The target is a pyridoxamine 5'-phosphate oxidase family protein from Lactobacillus intestinalis.

Target sequence: MRKEIPVLTDDLIKEKFLDIIVASFQTMIFATIDDNNHGHSNAADIELRDGEKLVFSTIVNGAFYNRLKKHPYISITGLKGDKTMNSLAFTVNGKVKEVDSSYLNKIYETHPEMKDIDATDPDSSKDTLRPFAIEPIDGQVYY

Starting nanobody, numbered sequentially along the chain: DVQLQASGGGSVQAGGSLRLSCVASQNISDFLEVGWYRQVPGSQRERVALIIGIFTFYAGSVEGRFTISRDNAKNSIYLQMNNLKPEDSAVYYCRAEDDLSYWGQGTQVTVSS

Predicted structure:
């Protein structure tokens, strides 16, 4: 369950931007490349923050997973709000790495609804998911 | 004692472009934050663009039109302003911050319709 964007001040954004991404955005656009240098987009969530890293998971051996293993760079973009409410738009570019399965345990602890999804989706389970961490290289934020 | 010298302001028609420069008296890599603010008479200074670490932060009103950059070798901070609008008219101040805030003297930007 994602929170509304807080009242945005310069100090809050400076200190809490990565926390706001995790707490307030649900679906983001993930961009990757394939072996032919063609871009691909898919929707997914960032599940955790670990220090300066952003953590997500995806199904092992799918097209997205395979692109990440071969081309370990990603761009993520989120947009939330409107002009009369708090608005935040961002792009974060980074390098990705598959990380230890303990991160998947932490995802399930933080997002217990994942167990309900596993029960209703035969392709989604803890055994089929693999966690990745994004180490940010740069980014742009509008607010 | 840090000194910031802003330049590049001027008068331009709506839709035009300007490039602001700010030269620092010491290495700008020493600062936690560098950026540009603007002020219209009778109002508080408002953030336009900041660089903090690997992230750049923009006011929503300048999205897609303004680009902040820096050149550490030249101790300079830049603001490229494209597609200027009359509401962008203001005095633009560069800022650098470590434990203290340091401000440039400002450069006037005037955009006519």
């Amino acid at each position: 369950m994602r929170k509304e964007i807080p009242v945005l001040t310069d100090d809050l954004i400076k200190e809490k931007f990565l926390d706001i991404i995790v707490a307030s955005f649900q679906t983001m656009i993930f961009a990757t490349i394939d072996d032919n240098n063609h871009g691909h987009s898919n929707a997914a969530d960032i599940e955790l923050r670990d220090g300066e890293k952003l953590v997500f998971s995806t199904i092992v051996n799918g097209a997205f997973y395979n692109r990440l293993k071969k081309h370990p760079y990603i761009s993520i973009t989120g947009l939330k709000g409107d002009k009369t409410m708090n608005s935040l738009a961002f792009t974060v570019n980074g390098k990705v790495k598959e990380v230890d399965s303990s991160y998947l345990n932490k995802i399930y602890e933080t997002h217990p609804e994942m167990k309900d999804i596993d029960a209703t989706d035969p392709d989604s389970s803890k055994d089929t998911l693999r966690p990745f961490a994004i180490e940010p290289i740069d980014g742009q934020v509008y607010y | 004692d840090v000194q910031l010298q802003a330049s590049g302001g001027g008068s331009v028609q709506a839709g035009g472009s300007l490039r602001l420069s700010c030269v620092a008296s010491q290495n700008i890599s020493d600062f936690l934050e560098v950026g540009w603010y603007r002020q219209v008479p009778g109002s508080q200074r408002e953030r336009v663009a900041l660089i903090i670490g690997i992230f750049t932060f923009y006011a929503g009103s300048v999205e897609g039109r303004f680009t902040i950059s820096r050149d550490n070798a030249k101790n300079s901070i830049y603001l490229q302003m494209n597609n200027l609008k009359p509401e962008d008219s203001a005095v633009y101040y560069c800022r650098a911050e470590d434990d203290l805030s340091y401000w440039g003297q400002g450069t006037q930007v005037t955009v006519s319709s």

All structures and binding outcomes here are predictions from modeled target–binder complexes, not measurements.

## Candidate 1: I54Y/T56V

The predicted effect of I54Y/T56V on binding is strongly detrimental. In the parent, CDR2 residue Ile54 rests against target Pro136, Ile137 and Asp138, while Thr56 forms backbone hydrogen bonds with target strand residues Gly139 and Val141. The candidate cannot be placed reliably; tyrosine may crowd the site, but neither swap is isolated.

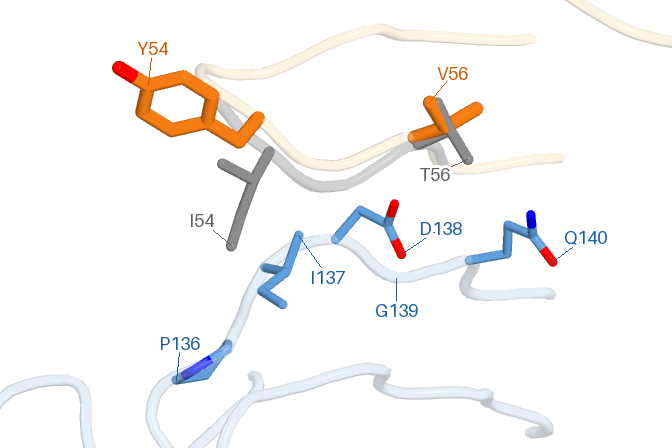
I54Y/T56V overlaid on the parent pose near target Pro136 to Gln140, with old side chains gray, new ones orange and target residues blue. Throughout, dashed lines are the polar contacts of just the one model drawn; the text follows the consensus of the predictions, so the two can differ.

## Candidate 2: A59P

A59P is flagged as a possible no-op for predicted affinity. Like alanine, proline only grazes target Tyr142 and Tyr143, so this CDR2 position probably contributes little directly. Binder Glu63 loses its contact with target Tyr142, and the parent is kept.

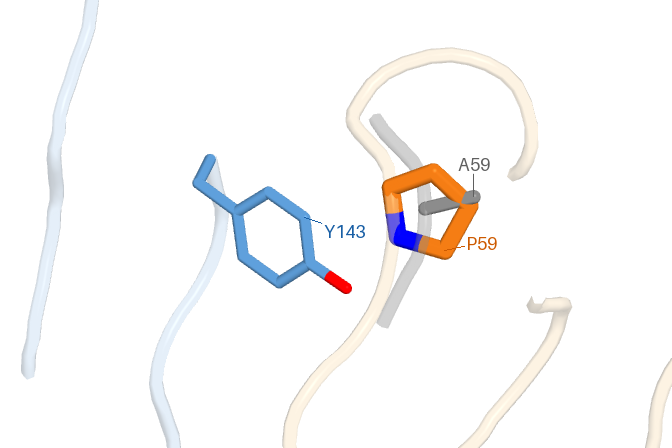
A59P near target Tyr143, with the parent overlaid on the new pose.

## Candidate 3: I54W/A59L

I54W/A59L is predicted to weaken binding greatly. No dependable complex emerges. Because binder position 59 is peripheral, the likelier cause is bulky tryptophan where Ile54 meets target Pro136 to Asp138.

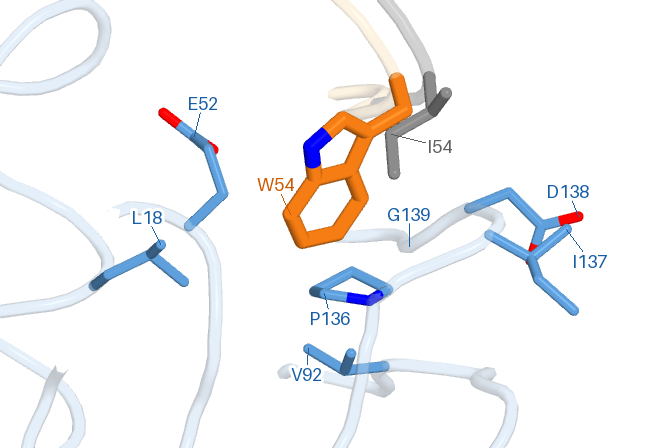
I54W with target residues including Leu18, Val92 and Pro136 to Gly139.

## Candidate 4: T56R/F57D

The modeled effect of T56R/F57D is highly unfavorable. The parent's Phe57, in CDR2, lies against target Ile13, Val141 and Tyr143. Aspartate would put a charge on this largely nonpolar patch, a plausible cause, although the uncertain pose leaves arginine's role unknown.

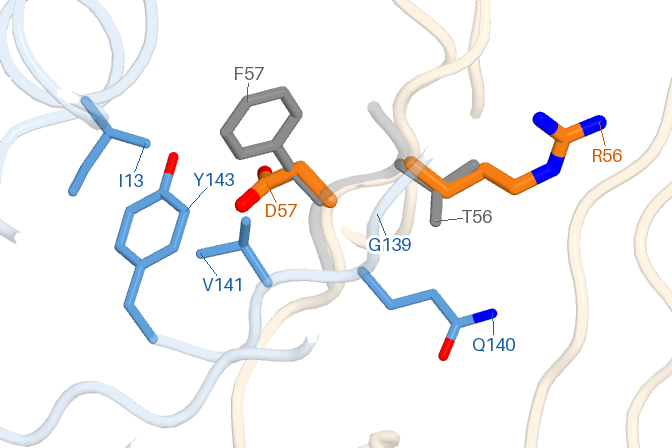
T56R/F57D overlaid on the parent pose near target Ile13, Gly139 to Val141 and Tyr143.

## Candidate 5: F55W

F55W is flagged for a predicted affinity gain. Binder Phe55, in CDR2, contacts target Phe17, Asp138 and Gly139. Tryptophan gives up Asp138 but adds Leu18, Val92 and Pro136, suggesting that its larger ring better fills a hydrophobic pocket between the target's helix and strands. This candidate becomes the parent.

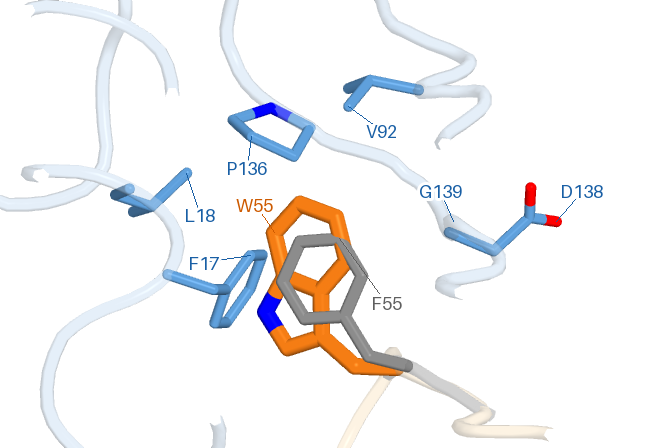
F55W among target Phe17, Leu18, Val92, Pro136, Asp138 and Gly139.

## Candidate 6: I54T/Y58S

I54T/Y58S sharply weakens predicted binding. Binder Tyr58, in CDR2, leans on target Gln140 and Tyr142 while its backbone pairs with Val141 and Tyr143. Serine removes the ring, and threonine makes position 54 more polar. Either could explain why the model finds no convincing pose.

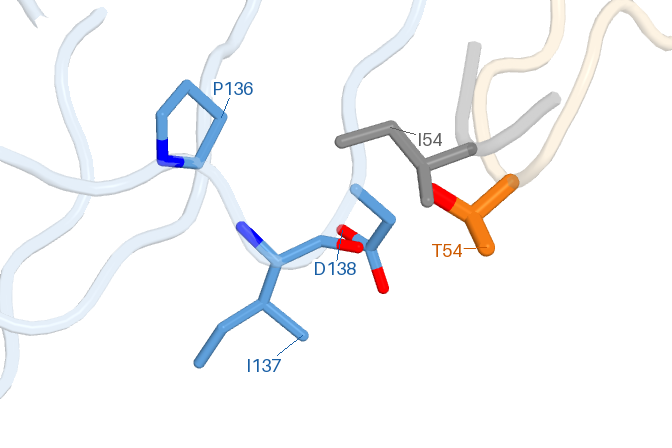
I54T overlaid on the parent pose near target Pro136 to Asp138.

## Candidate 7: E33N/T56K

The predicted effect of E33N/T56K is roughly neutral. Binder Glu33, in CDR1, forms a salt bridge with target Lys14, which asparagine scarcely reaches. Lys56 retains the backbone bonds to target Gly139 and Val141. The bridge may be dispensable, or offset by other changes, such as binder Trp55 reaching target Ile21. The parent stays.

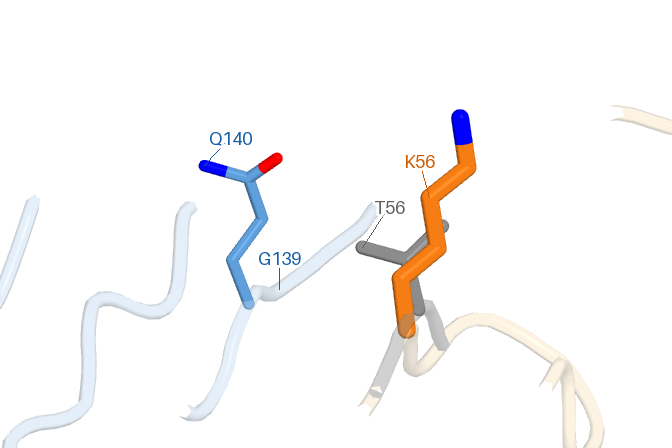
T56K beside target Gly139 and Gln140.

## Candidate 8: L50I/I54W

L50I/I54W is flagged for a predicted affinity loss. CDR2 position 50 makes only marginal contact before and after. Binder Trp54 extends to target Leu18 and Val92, but the pose shifts and binder Trp55 loses target Leu18 and Pro136. The neighboring tryptophans appear to compete for one pocket.

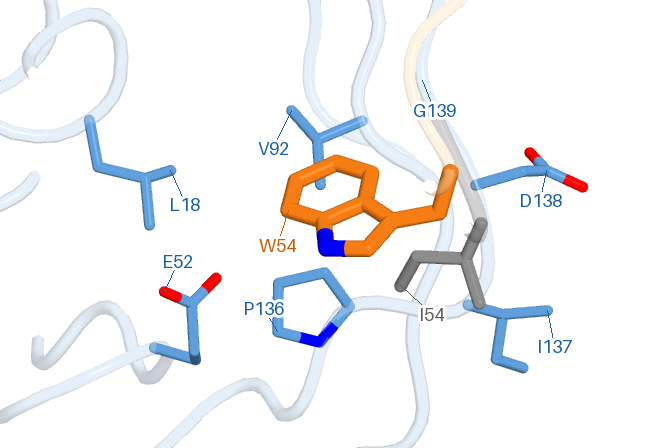
I54W with target residues including Leu18, Val92 and Pro136 to Gly139.

## Candidate 9: E33D/W55S

E33D/W55S is expected to weaken binding severely. The complex is too uncertain to interpret. Aspartate shortens the binder's reach toward target Lys14, but candidate 7 tolerates losing that bridge, so vacating the pocket around target Phe17 and Leu18 is the likelier explanation.

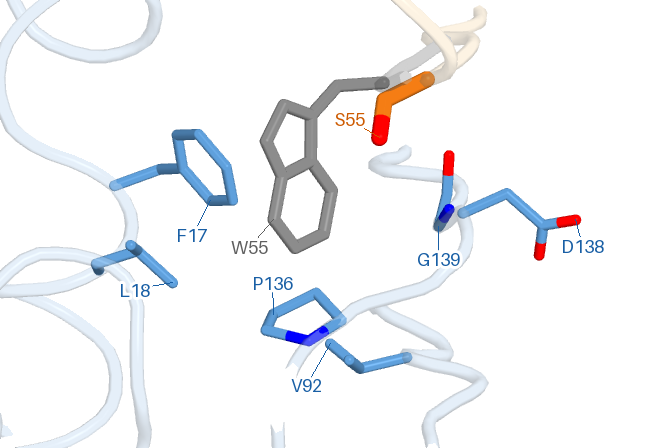
W55S overlaid on the parent pose near target Phe17, Leu18, Val92 and Pro136.

## Candidate 10: L50V/I54T

The computed effect of L50V/I54T is strongly detrimental. No reliable pose is found. Binder Leu50 merely brushes target Lys14, so suspicion falls on Thr54, shared with candidate 6, whose hydroxyl may be poorly accommodated against target Pro136 and Ile137.

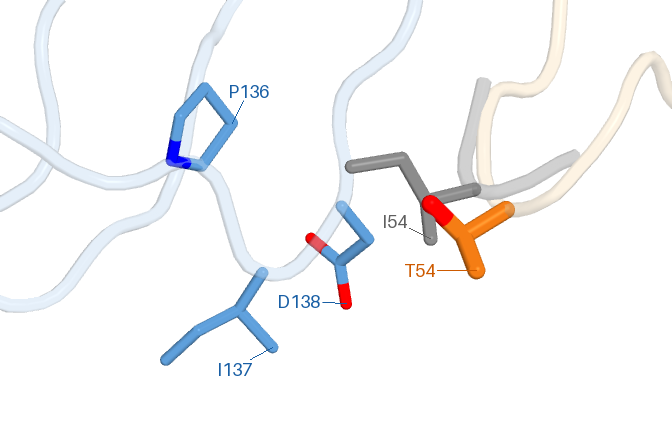
I54T overlaid on the parent pose near target Pro136 to Asp138.

## Candidate 11: F57Y

F57Y is flagged for reduced predicted affinity. Binder Phe57 contacts target Ile13, Phe17, Val141 and Tyr143, whereas tyrosine retains only Ile13. The pose shifts, and binder Glu33 trades its bridge to target Lys14 for proximity to the like-charged Asp10. The patch apparently cannot accommodate the added hydroxyl.

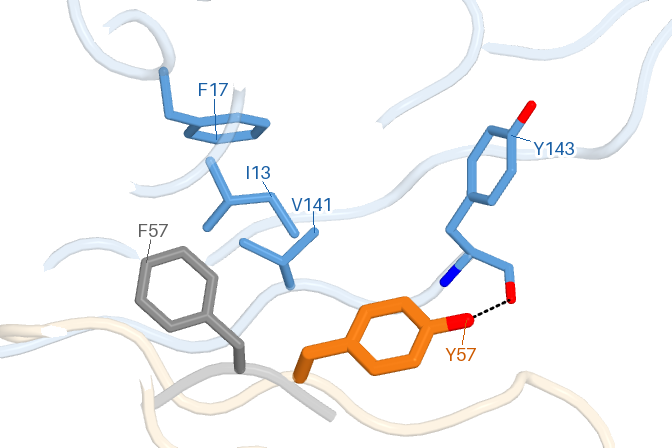
F57Y among target Ile13, Phe17, Val141 and Tyr143.

## Candidate 12: I54V/A59P

I54V/A59P strengthens predicted binding. Binder Val54 preserves isoleucine's packing and the backbone bond to target Gly139, while Pro59 stays peripheral. Binder Trp55 adds target Val141, and CDR3 residue Glu97 forms a salt bridge with target Lys14. Since A59P alone is neutral on the starting design, the smaller valine may let the loop seat better. Both swaps enter the parent.

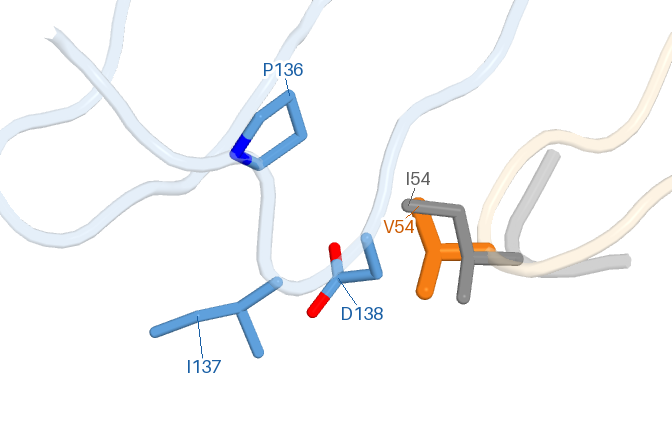
I54V beside target Pro136 to Asp138.

## Candidate 13: T56F/P59L

The predicted effect of T56F/P59L is unfavorable. Binder Phe56 keeps the backbone pairing and adds contact with target Gln140, while Leu59 hardly touches the target. The bridge from binder Glu97 to target Lys14 disappears, but the contacts offer no clear explanation.

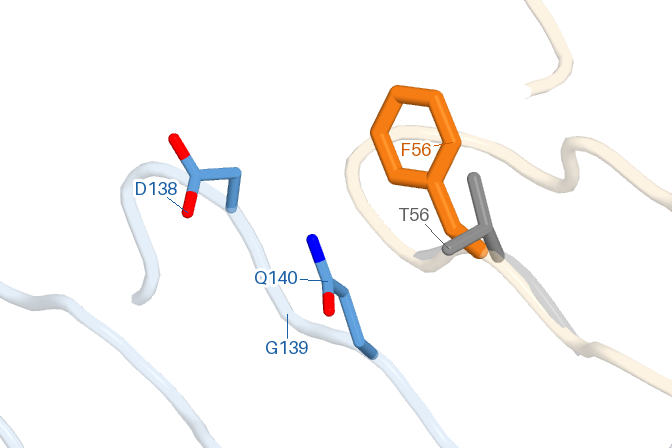
T56F beside target Asp138 to Gln140.

## Candidate 14: I52P/W55F

I52P/W55F is flagged for a large predicted affinity loss. CDR2 position 52 still contacts target Lys14, and binder Phe55 keeps most pocket contacts. However, binder Val54 loses target Asp138 and its backbone bond to Gly139. Proline may distort the loop, compounding the return to a smaller ring.

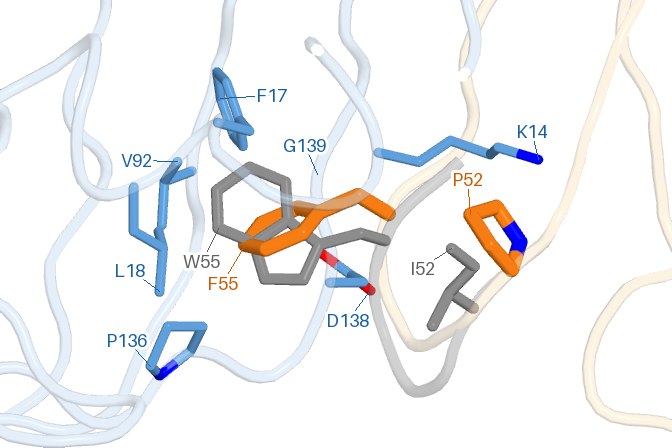
I52P/W55F near target Lys14, Phe17, Leu18, Val92, Pro136 and Gly139.

## Candidate 15: W55R/Y58F

W55R/Y58F greatly weakens modeled binding. The candidate has no credible pose. Arginine would bring a charge into Trp55's hydrophobic pocket, probably a greater disruption than removing the hydroxyl from binder Tyr58 beside target Tyr142.

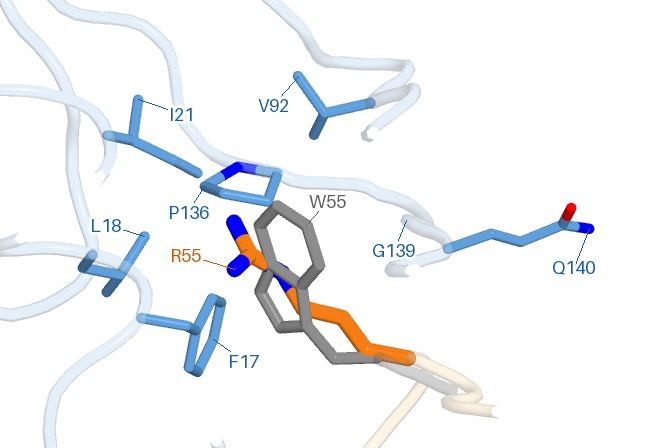
W55R overlaid on the parent pose near target Phe17, Leu18, Ile21, Val92 and Pro136.

## Candidate 16: E33S/V54L

The expected effect of E33S/V54L is highly detrimental. Serine cannot form a salt bridge with target Lys14, and leucine, branching farther from the backbone than valine or isoleucine, may fit poorly against target Pro136 to Asp138. Without a trustworthy pose, these explanations remain tentative.

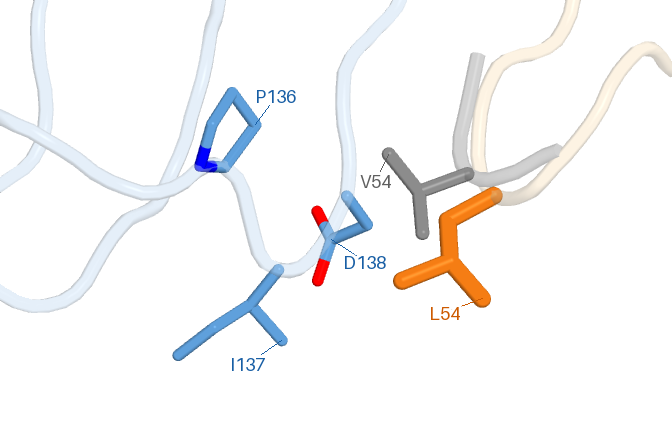
V54L overlaid on the parent pose near target Pro136 to Asp138.

## Candidate 17: I52F/T56K

I52F/T56K is flagged for a predicted affinity gain. Binder Phe52, like isoleucine, rests on target Lys14, and Lys56 maintains the backbone pairing. Binder Phe57 now also contacts Lys14, although the bridge from binder Glu97 is lost. Aromatic packing around the lysine's aliphatic stem may help, but neither swap is isolated. Both are carried forward.

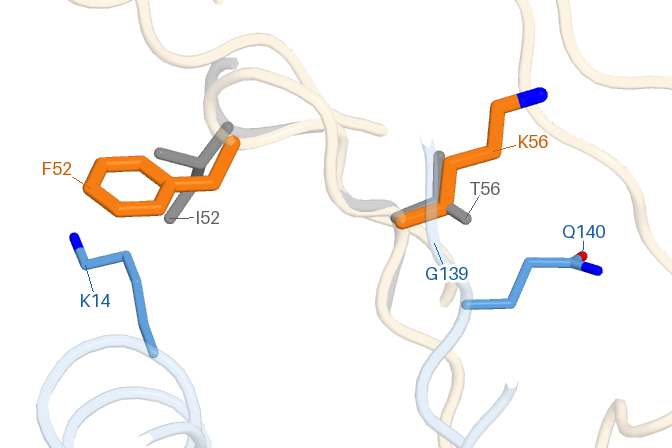
I52F/T56K near target Lys14, Gly139 and Gln140.

## Candidate 18: K56F/F57D

K56F/F57D is predicted to weaken binding drastically. The model cannot settle on a pose. As in candidate 4, aspartate probably forfeits the packing of binder Phe57, here against target Ile13, Lys14, Phe17 and Val141. Phe56, also present in candidate 13, may contribute.

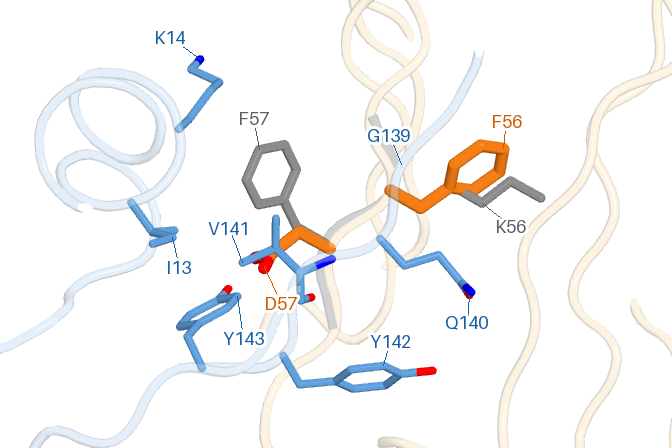
K56F/F57D overlaid on the parent pose near target Ile13, Lys14 and Gly139 to Tyr143.

## Final design and target preferences

Candidate 17 is best overall, carrying I52F/I54V/F55W/K56 chemistry at the interface and proline at position 59; its full set of swaps is I52F/I54V/F55W/T56K/A59P. Its interface is confidently modeled, and its predicted binding is far better than that of the starting design.

Final sequence: DVQLQASGGGSVQAGGSLRLSCVASQNISDFLEVGWYRQVPGSQRERVALIFGVWKFYPGSVEGRFTISRDNAKNSIYLQMNNLKPEDSAVYYCRAEDDLSYWGQGTQVTVSS

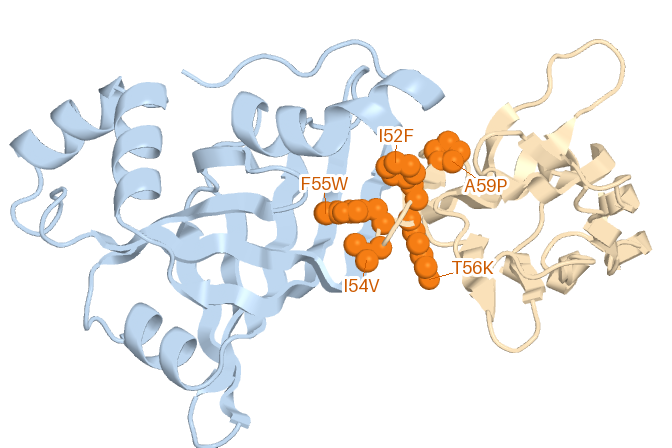
The final complex, with the target pale blue, the binder pale orange and side chains that differ from the start as orange spheres.

The predictions favor a binder whose residues 54, 56, 58 and 60 pair through their backbones with target Gly139, Val141 and Tyr143. Side-chain preferences are clearest at binder position 55, where tryptophan fills the pocket of target Phe17, Leu18, Val92 and Pro136, and at 57, where phenylalanine covers target Ile13, Phe17 and Val141.

Evidence from paired swaps points to compact, nonpolar valine or isoleucine at binder position 54, phenylalanine at 52 against target Lys14, and a retained ring at 58 against target Tyr142. Binder position 56 accepts threonine or lysine, 59 accepts alanine or proline, and Glu33's salt bridge appears optional.

The predictions disfavor tyrosine at binder position 57. Less certainly, they argue against aspartate there, serine or arginine at 55, aromatics, threonine or leucine at 54, phenylalanine at 56, and proline at 52.